# Mutating a minibinder against the KH-like domain of GTPase Der

The target is the KH-like domain of GTPase Der from Bacillus thuringiensis.

Target sequence: IRIQTNVLNDVIMDAVAMNPTPTHNGSRLKIFYATQVAVKPPTFVVFVNDPELLHFSYERFLKNRLRESFGFVGTPIHIIARARD

Starting minibinder: GRAERRAGRALENVLPDFAADGFRDVERAEREMLERVRRARSRSARRILEEYARRFRELVRRGDEEALHEFIAEILIEALRR

This is the structural model for those sequences.
Amino acid sequence: IRIQTNVLNDVIMDAVAMNPTPTHNGSRLKIFYATQVAVKPPTFVVFVNDPELLHFSYERFLKNRLRESFGFVGTPIHIIARARD
Amino acid sequence: GRAERRAGRALENVLPDFAADGFRDVERAEREMLERVRRARSRSARRILEEYARRFRELVRRGDEEALHEFIAEILIEALRR
Repeated sequence: IRIQTNVLNDVIMDAVAMNPTPTHNGSRLKIFYATQVAVKPPTFVVFVNDPELLHFSYERFLKNRLRESFGFVGTPIHIIARARD
Repeated sequence: GRAERRAGRALENVLPDFAADGFRDVERAEREMLERVRRARSRSARRILEEYARRFRELVRRGDEEALHEFIAEILIEALRR
């Protein structure tokens, strides 16, 4: 199942609005763009200011939102964080 | 192949920024792509980057934003290939 990128980004931005991103050392995780790069398993690249800020707990939150939104219940989901620059 | 992976990695920080900006600054995105062409370390990676630049220009001309997103995903798939 391949999700259109605009729909994916809407879901992620809504999730961030519901549960603010974490901060560490005065820096807040910022997610700029996401796209799906694989289907089996569903794999998403998220572009962020600092991949170290994407804590396991927040990554789990994002995975759960993706499962609820797109019906991936019982499916492993991979999230790959990439830095800008 | 390896050339596609190298070309994809060269662009993985260029095109997502362009998409995050709502596809507005075409001239900057194209300029950055062409810089990666000039910096390519291998002839085959350069050739692939030139092809990506041609495809980019065509997709922008069409104005098809979802096709641009799919193009970016294709490039990232190559950048992540082992």

All structures and binding outcomes here are computed, and none is measured.

## Pro16 to Ser

Q: Pro16, in the binder's first helix, rests on target strand residues Tyr33 and Phe47. Does Pro16 to Ser give the target a stronger partner?

A: No, a predicted weaker one, so the starting design remains the current lead. No reliable pose emerges, but a small polar side chain probably suits these aromatic rings poorly.

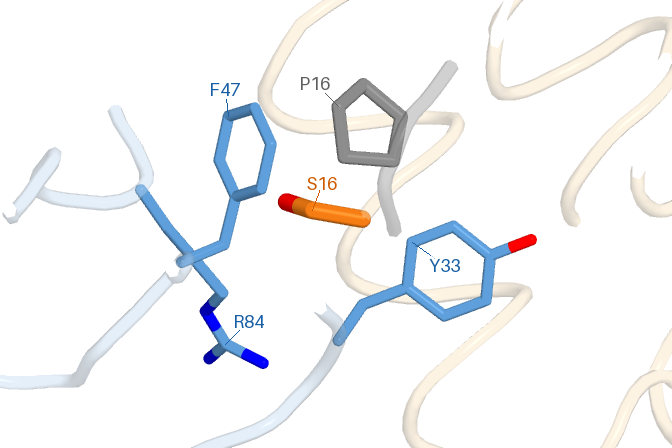
Pro16 to Ser near target Tyr33, Phe47 and Arg84, with the old side chain gray, the new one orange and target residues blue. Dashes in these pictures mark polar contacts in a single prediction; a bond that most other predictions lack is treated as absent in the text.

## Asn13 to Ser

Q: Binder Asn13, in helix 1, touches target loop residue Asp85. Is Asn13 to Ser expected to enhance or reduce affinity?

A: It is expected to reduce it, and is dropped. The pose is uncertain, though serine may be too short to reach the loop.

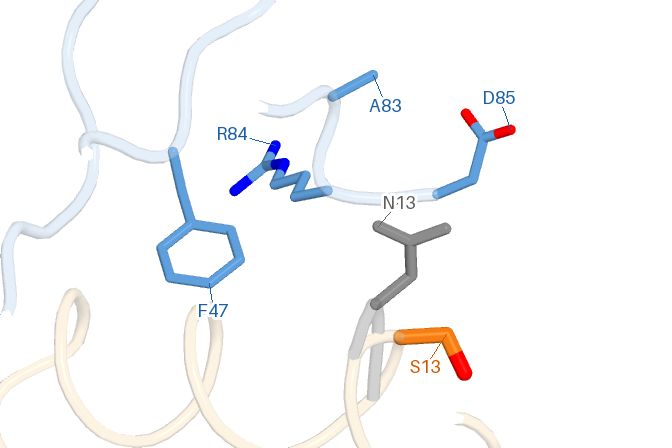
Asn13 to Ser beside target Ala83, Arg84 and Asp85.

## Pro16 to Ile

Q: With Pro16 to Ile, at the binder's contact with target Tyr33 and Phe47, is the candidate likely to keep, gain or lose binding?

A: It is predicted to gain binding and becomes the current lead. The pose shifts, and Ile16 meets target Phe32, Phe47 and Arg84. A larger hydrophobic side chain plausibly covers this aromatic surface better.

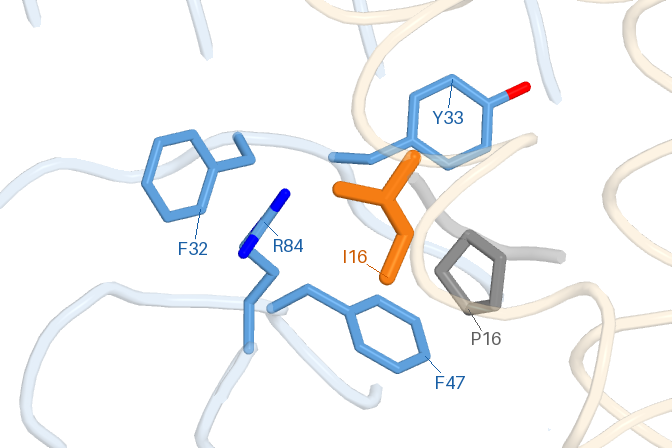
Pro16 to Ile among target Phe32, Tyr33, Phe47 and Arg84.

## Asn13 to Met, Ile72 to Val

Q: Binder Asn13 now lies against target Arg84 and Asp85, and binder Ile72, in helix 4, against target Tyr33. Will Asn13 to Met with Ile72 to Val engage the target more strongly?

A: No, far less strongly in the model, and neither is kept. With no dependable pose, the loss cannot be assigned to either mutation.

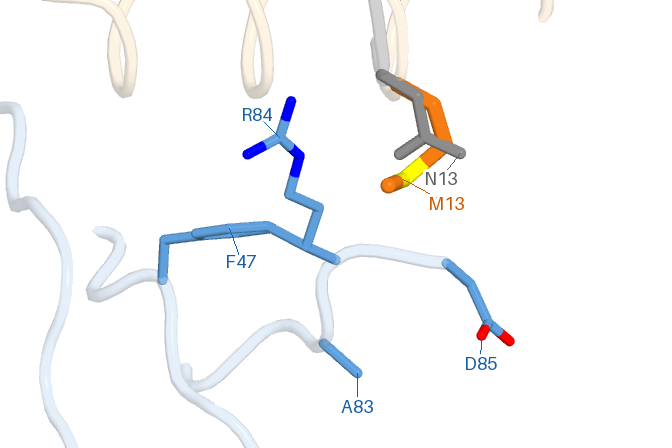
Asn13 to Met near target Arg84 and Asp85, with the old binder laid onto the new pose.

## Ile16 to Phe, Glu66 to Leu, His69 to Tyr

Q: Binder Ile16 contacts target Phe32, Phe47 and Arg84. In helix 4, Glu66 hydrogen-bonds to target Gln4, while His69 touches target Thr5 and Asn6 and hydrogen-bonds to target Tyr33. Do Ile16 to Phe, Glu66 to Leu and His69 to Tyr make a stronger partner?

A: No, a far weaker one is predicted, and the current lead stays. The binder cannot be placed reliably, so crowding and lost hydrogen bonds are only possibilities.

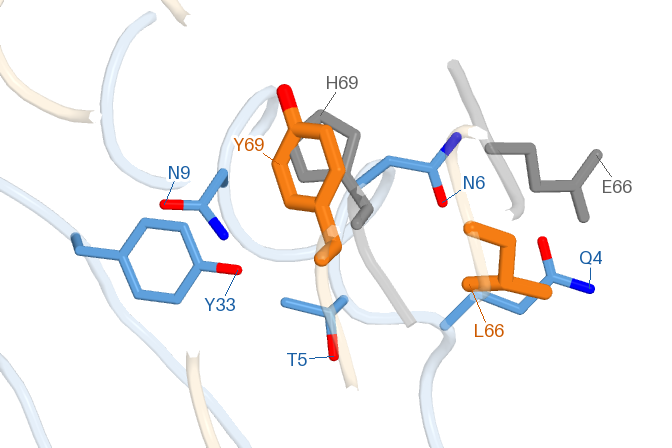
His69 to Tyr and Glu66 to Leu near target Gln4, Thr5, Asn6 and Tyr33.

## Ala20 to Gln

Q: Binder Ala20, in helix 1, sits against target Phe32. Should Ala20 to Gln enhance or reduce affinity?

A: It is expected to enhance it, and joins the current lead. Gln20 keeps the contact and hydrogen-bonds to the backbone of target Phe32, while binder Asn13 gains a hydrogen bond to target Arg84. The amide probably helps by reaching a backbone group that alanine cannot bond with.

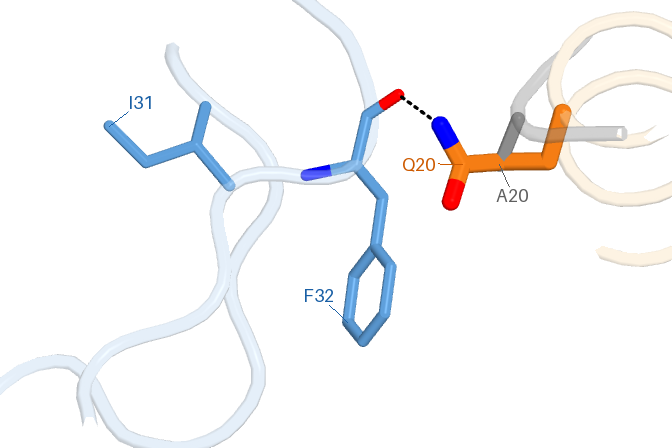
Ala20 to Gln beside target Ile31 and Phe32.

## Asn13 to Asp

Q: Binder Asn13 hydrogen-bonds to target Arg84 and the backbone of target Asp85. Does Asn13 to Asp keep, gain or lose binding?

A: It is predicted to lose binding, so Asn13 stays. Asp13 bonds to target Arg84 only through its own backbone. Its side chain cannot donate a hydrogen bond and may be repelled by target Asp85.

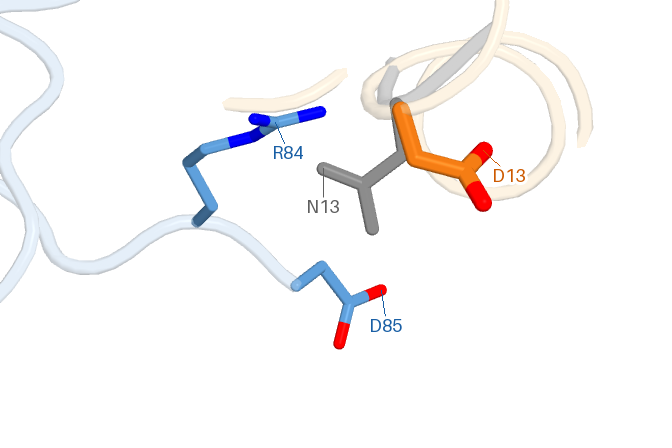
Asn13 to Asp beside target Arg84 and Asp85.

## Glu12 to Arg, Gln20 to Ala

Q: Binder Glu12, in helix 1, touches target Phe47 and forms a salt bridge with target Arg82, while binder Gln20 bonds to target Phe32. Will Glu12 to Arg with Gln20 to Ala engage the target more strongly?

A: No, about as strongly by prediction, and neither is kept. Arg12 hydrogen-bonds to the backbone of target Ala83, while Ala20 touches target Phe32 without bonding. The gain and losses may cancel.

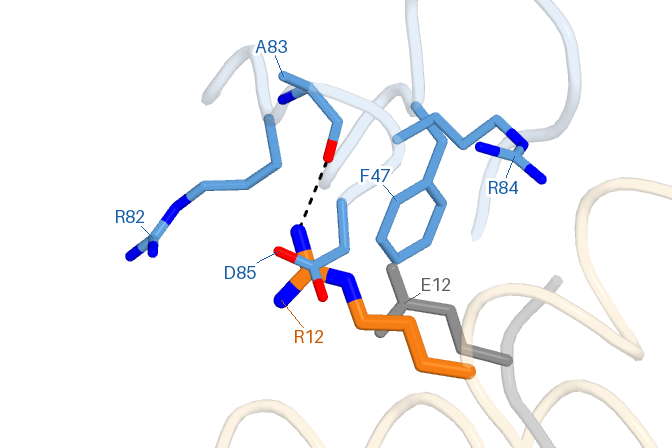
Glu12 to Arg near target Phe47, Arg82 and Ala83.

## Glu65 to Lys

Q: Binder Glu65, in helix 4, has no lasting target contact. Does Glu65 to Lys give the target a stronger partner?

A: No, an equivalent one in the model, leaving the current lead unchanged. Lys65 also makes no steady contact, which probably explains why reversing the charge matters little.

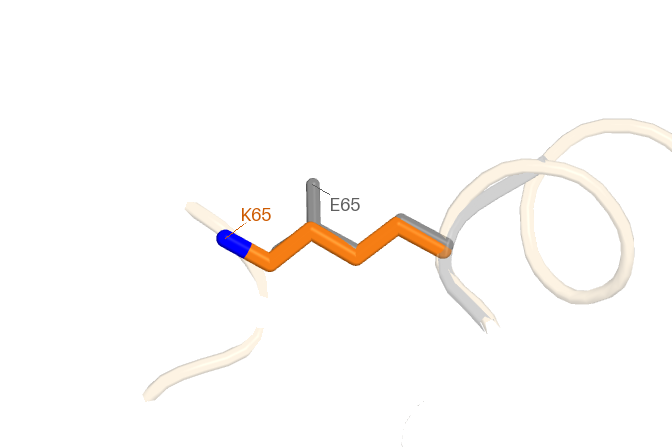
Glu65 to Lys, with no target residue close enough to draw.

## Glu12 to Trp, Ile16 to Glu, Gln20 to Phe

Q: Binder Glu12, Ile16 and Gln20 together contact target Phe32, Tyr33, Phe47, Arg82 and Arg84. Are Glu12 to Trp, Ile16 to Glu and Gln20 to Phe affinity-enhancing or affinity-reducing?

A: They are expected to be strongly reducing, and are dropped. No trustworthy pose results. A charge against the aromatic surface could be costly, but no mutation is isolated here.

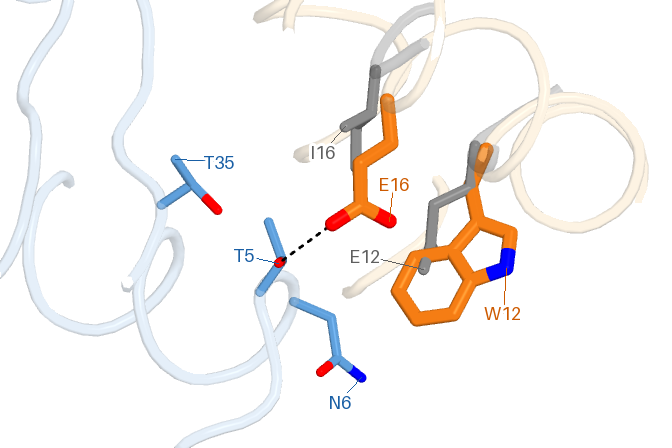
Glu12 to Trp and Ile16 to Glu near target Thr5, Asn6 and Thr35, with the old binder laid onto the new pose.

## Glu70 to Ala, Leu76 to Val, Leu80 to Asp

Q: In binder helix 4, Glu70 pairs with target Arg2 and hydrogen-bonds to target Thr5. Leu76 covers target Tyr33 and Phe47, and Leu80 target Val45, Phe47 and Arg82. Do Glu70 to Ala, Leu76 to Val and Leu80 to Asp keep, gain or lose binding?

A: A large loss is predicted, and none is kept. In a shifted pose, Ala70 loses contact, Val76 touches target Thr35, Val45 and Phe47, and Asp80 forms a salt bridge with target Arg82. That bridge apparently cannot replace the lost polar contacts and hydrophobic bulk.

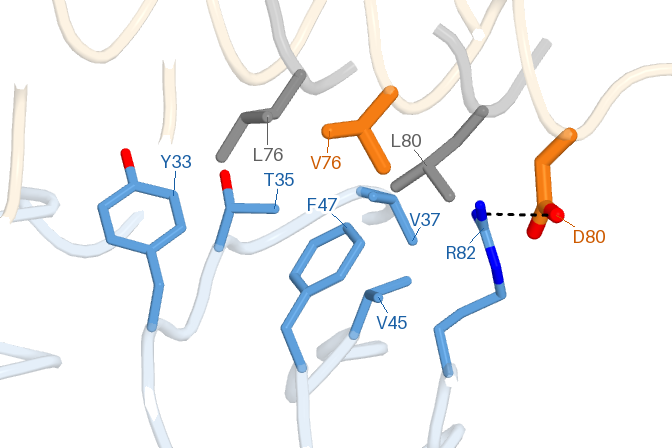
Leu76 to Val and Leu80 to Asp near target Val45, Phe47 and Arg82.

## Ile16 to Asp, His69 to Tyr, Ala73 to Gln

Q: Binder Ile16 meets target Tyr33, Phe47 and Arg84. In helix 4, His69 meets target Thr5, Asn6 and Tyr33, and Ala73 target Thr5. Will Ile16 to Asp, His69 to Tyr and Ala73 to Gln engage the target more strongly?

A: No, far less strongly by prediction, so the current lead stands. The pose is unresolved, leaving buried charge or crowding as guesses.

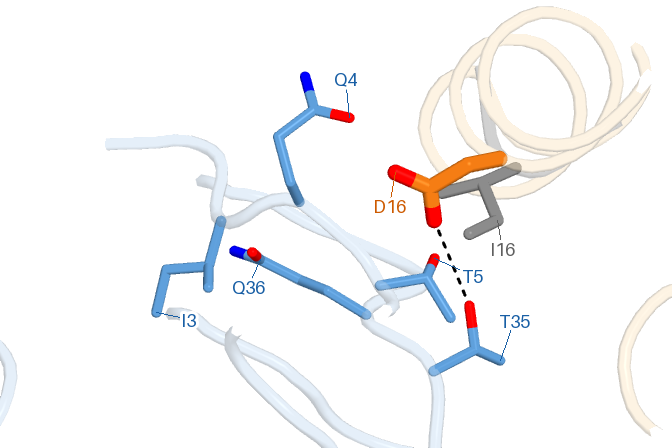
Ile16 to Asp near target Gln4, Thr5 and Thr35, with the old binder laid onto the new pose.

## Glu12 to Met

Q: Binder Glu12 touches target Phe47 and pairs with target Arg82. Does Glu12 to Met make a stronger partner?

A: No, a slightly weaker one is predicted, and it is dropped. Met12 still touches target Phe47, but the salt bridge disappears, as does binder Gln20's bond to the target backbone. Either loss might contribute.

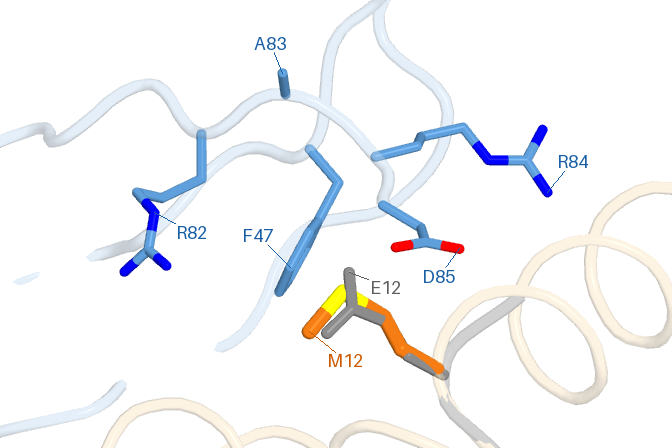
Glu12 to Met near target Phe47 and Arg82.

## Glu12 to Gln, Leu68 to Ile, Ala73 to Ser

Q: Binder Glu12 contacts target Phe47 and Arg82. In helix 4, Leu68 has no steady target contact and Ala73 touches target Thr5. Should Glu12 to Gln, Leu68 to Ile and Ala73 to Ser enhance or reduce affinity?

A: They are expected to enhance it, and all enter the current lead. Gln12 stays on target Phe47 without the salt bridge, Ile68 remains out of contact, and Ser73 adds hydrogen bonds to target Arg2 and Thr35. The new hydroxyl may help, but the credit cannot be divided.

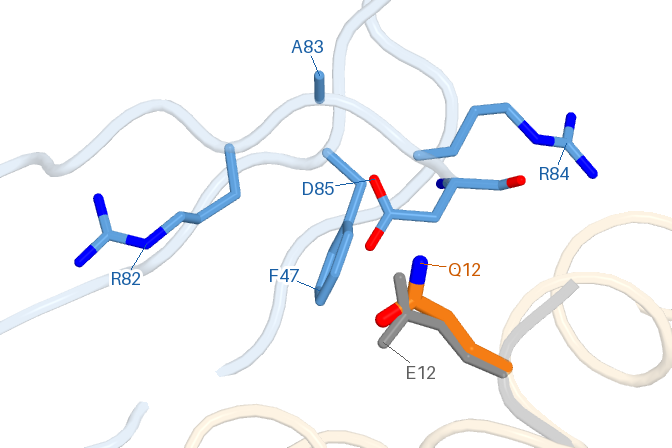
Glu12 to Gln near target Phe47, Arg82 and Arg84.

## Glu65 to Lys, Glu66 to Gly

Q: Binder Glu65 lacks a steady contact, and binder Glu66 now only grazes target Gln4 and Asn6. Do Glu65 to Lys and Glu66 to Gly keep, gain or lose binding?

A: They are predicted to gain binding, and both are carried forward. Lys65 stays out of contact and Gly66 just brushes target Asn6. Lys65 alone is neutral in an earlier candidate, which points to Gly66 or the pairing, but the contacts do not explain the gain.

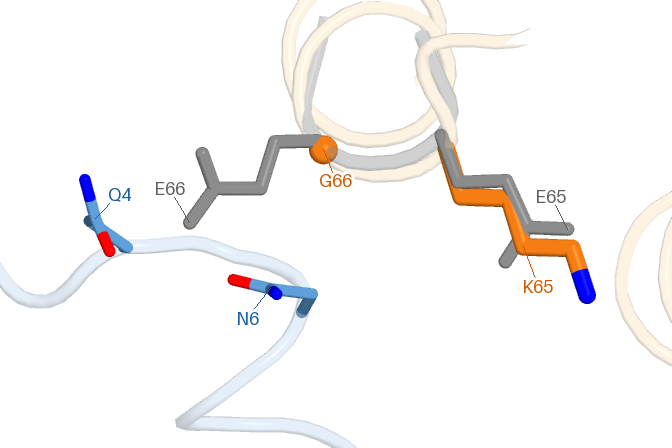
Glu66 to Gly and Glu65 to Lys near target Gln4 and Asn6.

## Arg5 to Ser

Q: Binder Arg5, in helix 1, makes no consistent target contact. Will Arg5 to Ser let the binder engage more strongly?

A: No, about as strongly in the model, and it is not kept. Ser5 also stays off the interface, which probably accounts for the tie.

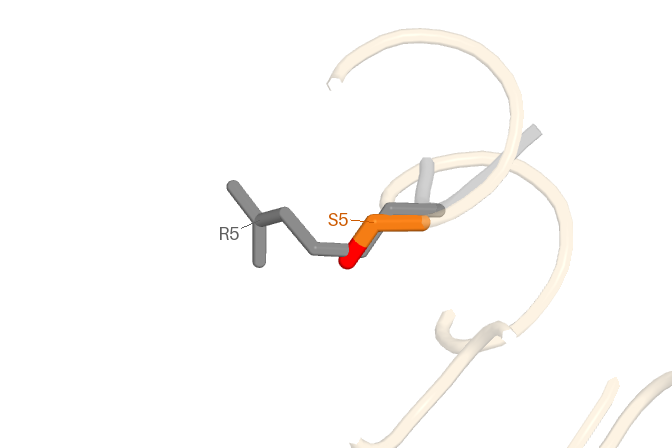
Arg5 to Ser, with no target residue close enough to draw.

## Leu76 to Asp

Q: Binder Leu76, in helix 4, lies on target Tyr33 and Phe47. Does Leu76 to Asp give the target a stronger partner?

A: No, a far weaker one is predicted, so Leu76 stays. Asp76 hydrogen-bonds to target Thr35, pairs with target Arg82 and touches target Val37 and Phe47. Burying a charge on this hydrophobic surface probably costs more than the new bonds return.

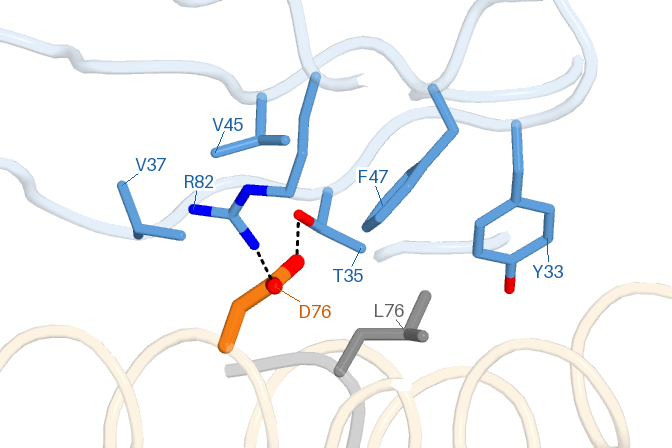
Leu76 to Asp among target Tyr33, Thr35, Val37, Phe47 and Arg82.

## The final design

The best design is the candidate that adds Glu65 to Lys and Glu66 to Gly. It also carries Gln12, Ile16, Gln20, Ile68 and Ser73. It is predicted to bind far better than the start, with a confidently modelled interface.

Final sequence: GRAERRAGRALQNVLIDFAQDGFRDVERAEREMLERVRRARSRSARRILEEYARRFRELVRRGDKGAIHEFISEILIEALRR

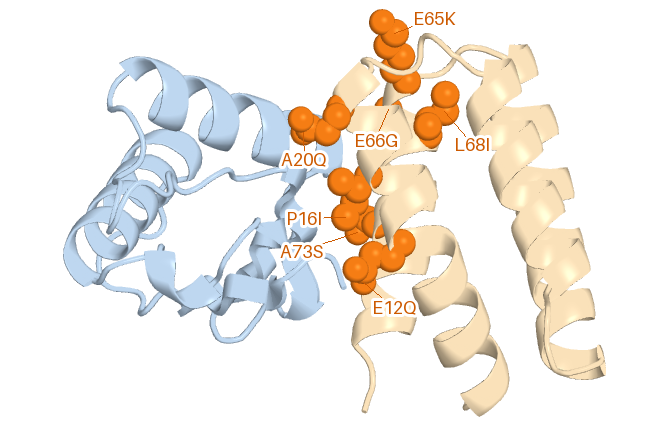
The whole final complex, with the target pale blue, the binder pale orange and side chains that differ from the start as orange spheres.

## What this target wants from a binder

The predictions favor aliphatic side chains at binder positions 16, 72, 76 and 80, covering target Phe32, Tyr33, Val45 and Phe47. Single mutations support Ile16 and Leu76 most directly.

Around that core, they favor neutral hydrogen-bonding groups: binder Asn13 beside target Arg84 and Asp85, and binder Gln20 beside target Phe32. Binder Gln12 and Ser73 fit this pattern, though they are supported only in combination. Binder His69 and Glu70 hydrogen-bond to target Tyr33 and Thr5 respectively, but neither is tested alone.

The predictions disfavor serine at binder position 16, serine or aspartate at 13, and aspartate at 76. Every candidate that puts an acid at 16, 76 or 80 fares far worse in the model, even when a salt bridge forms.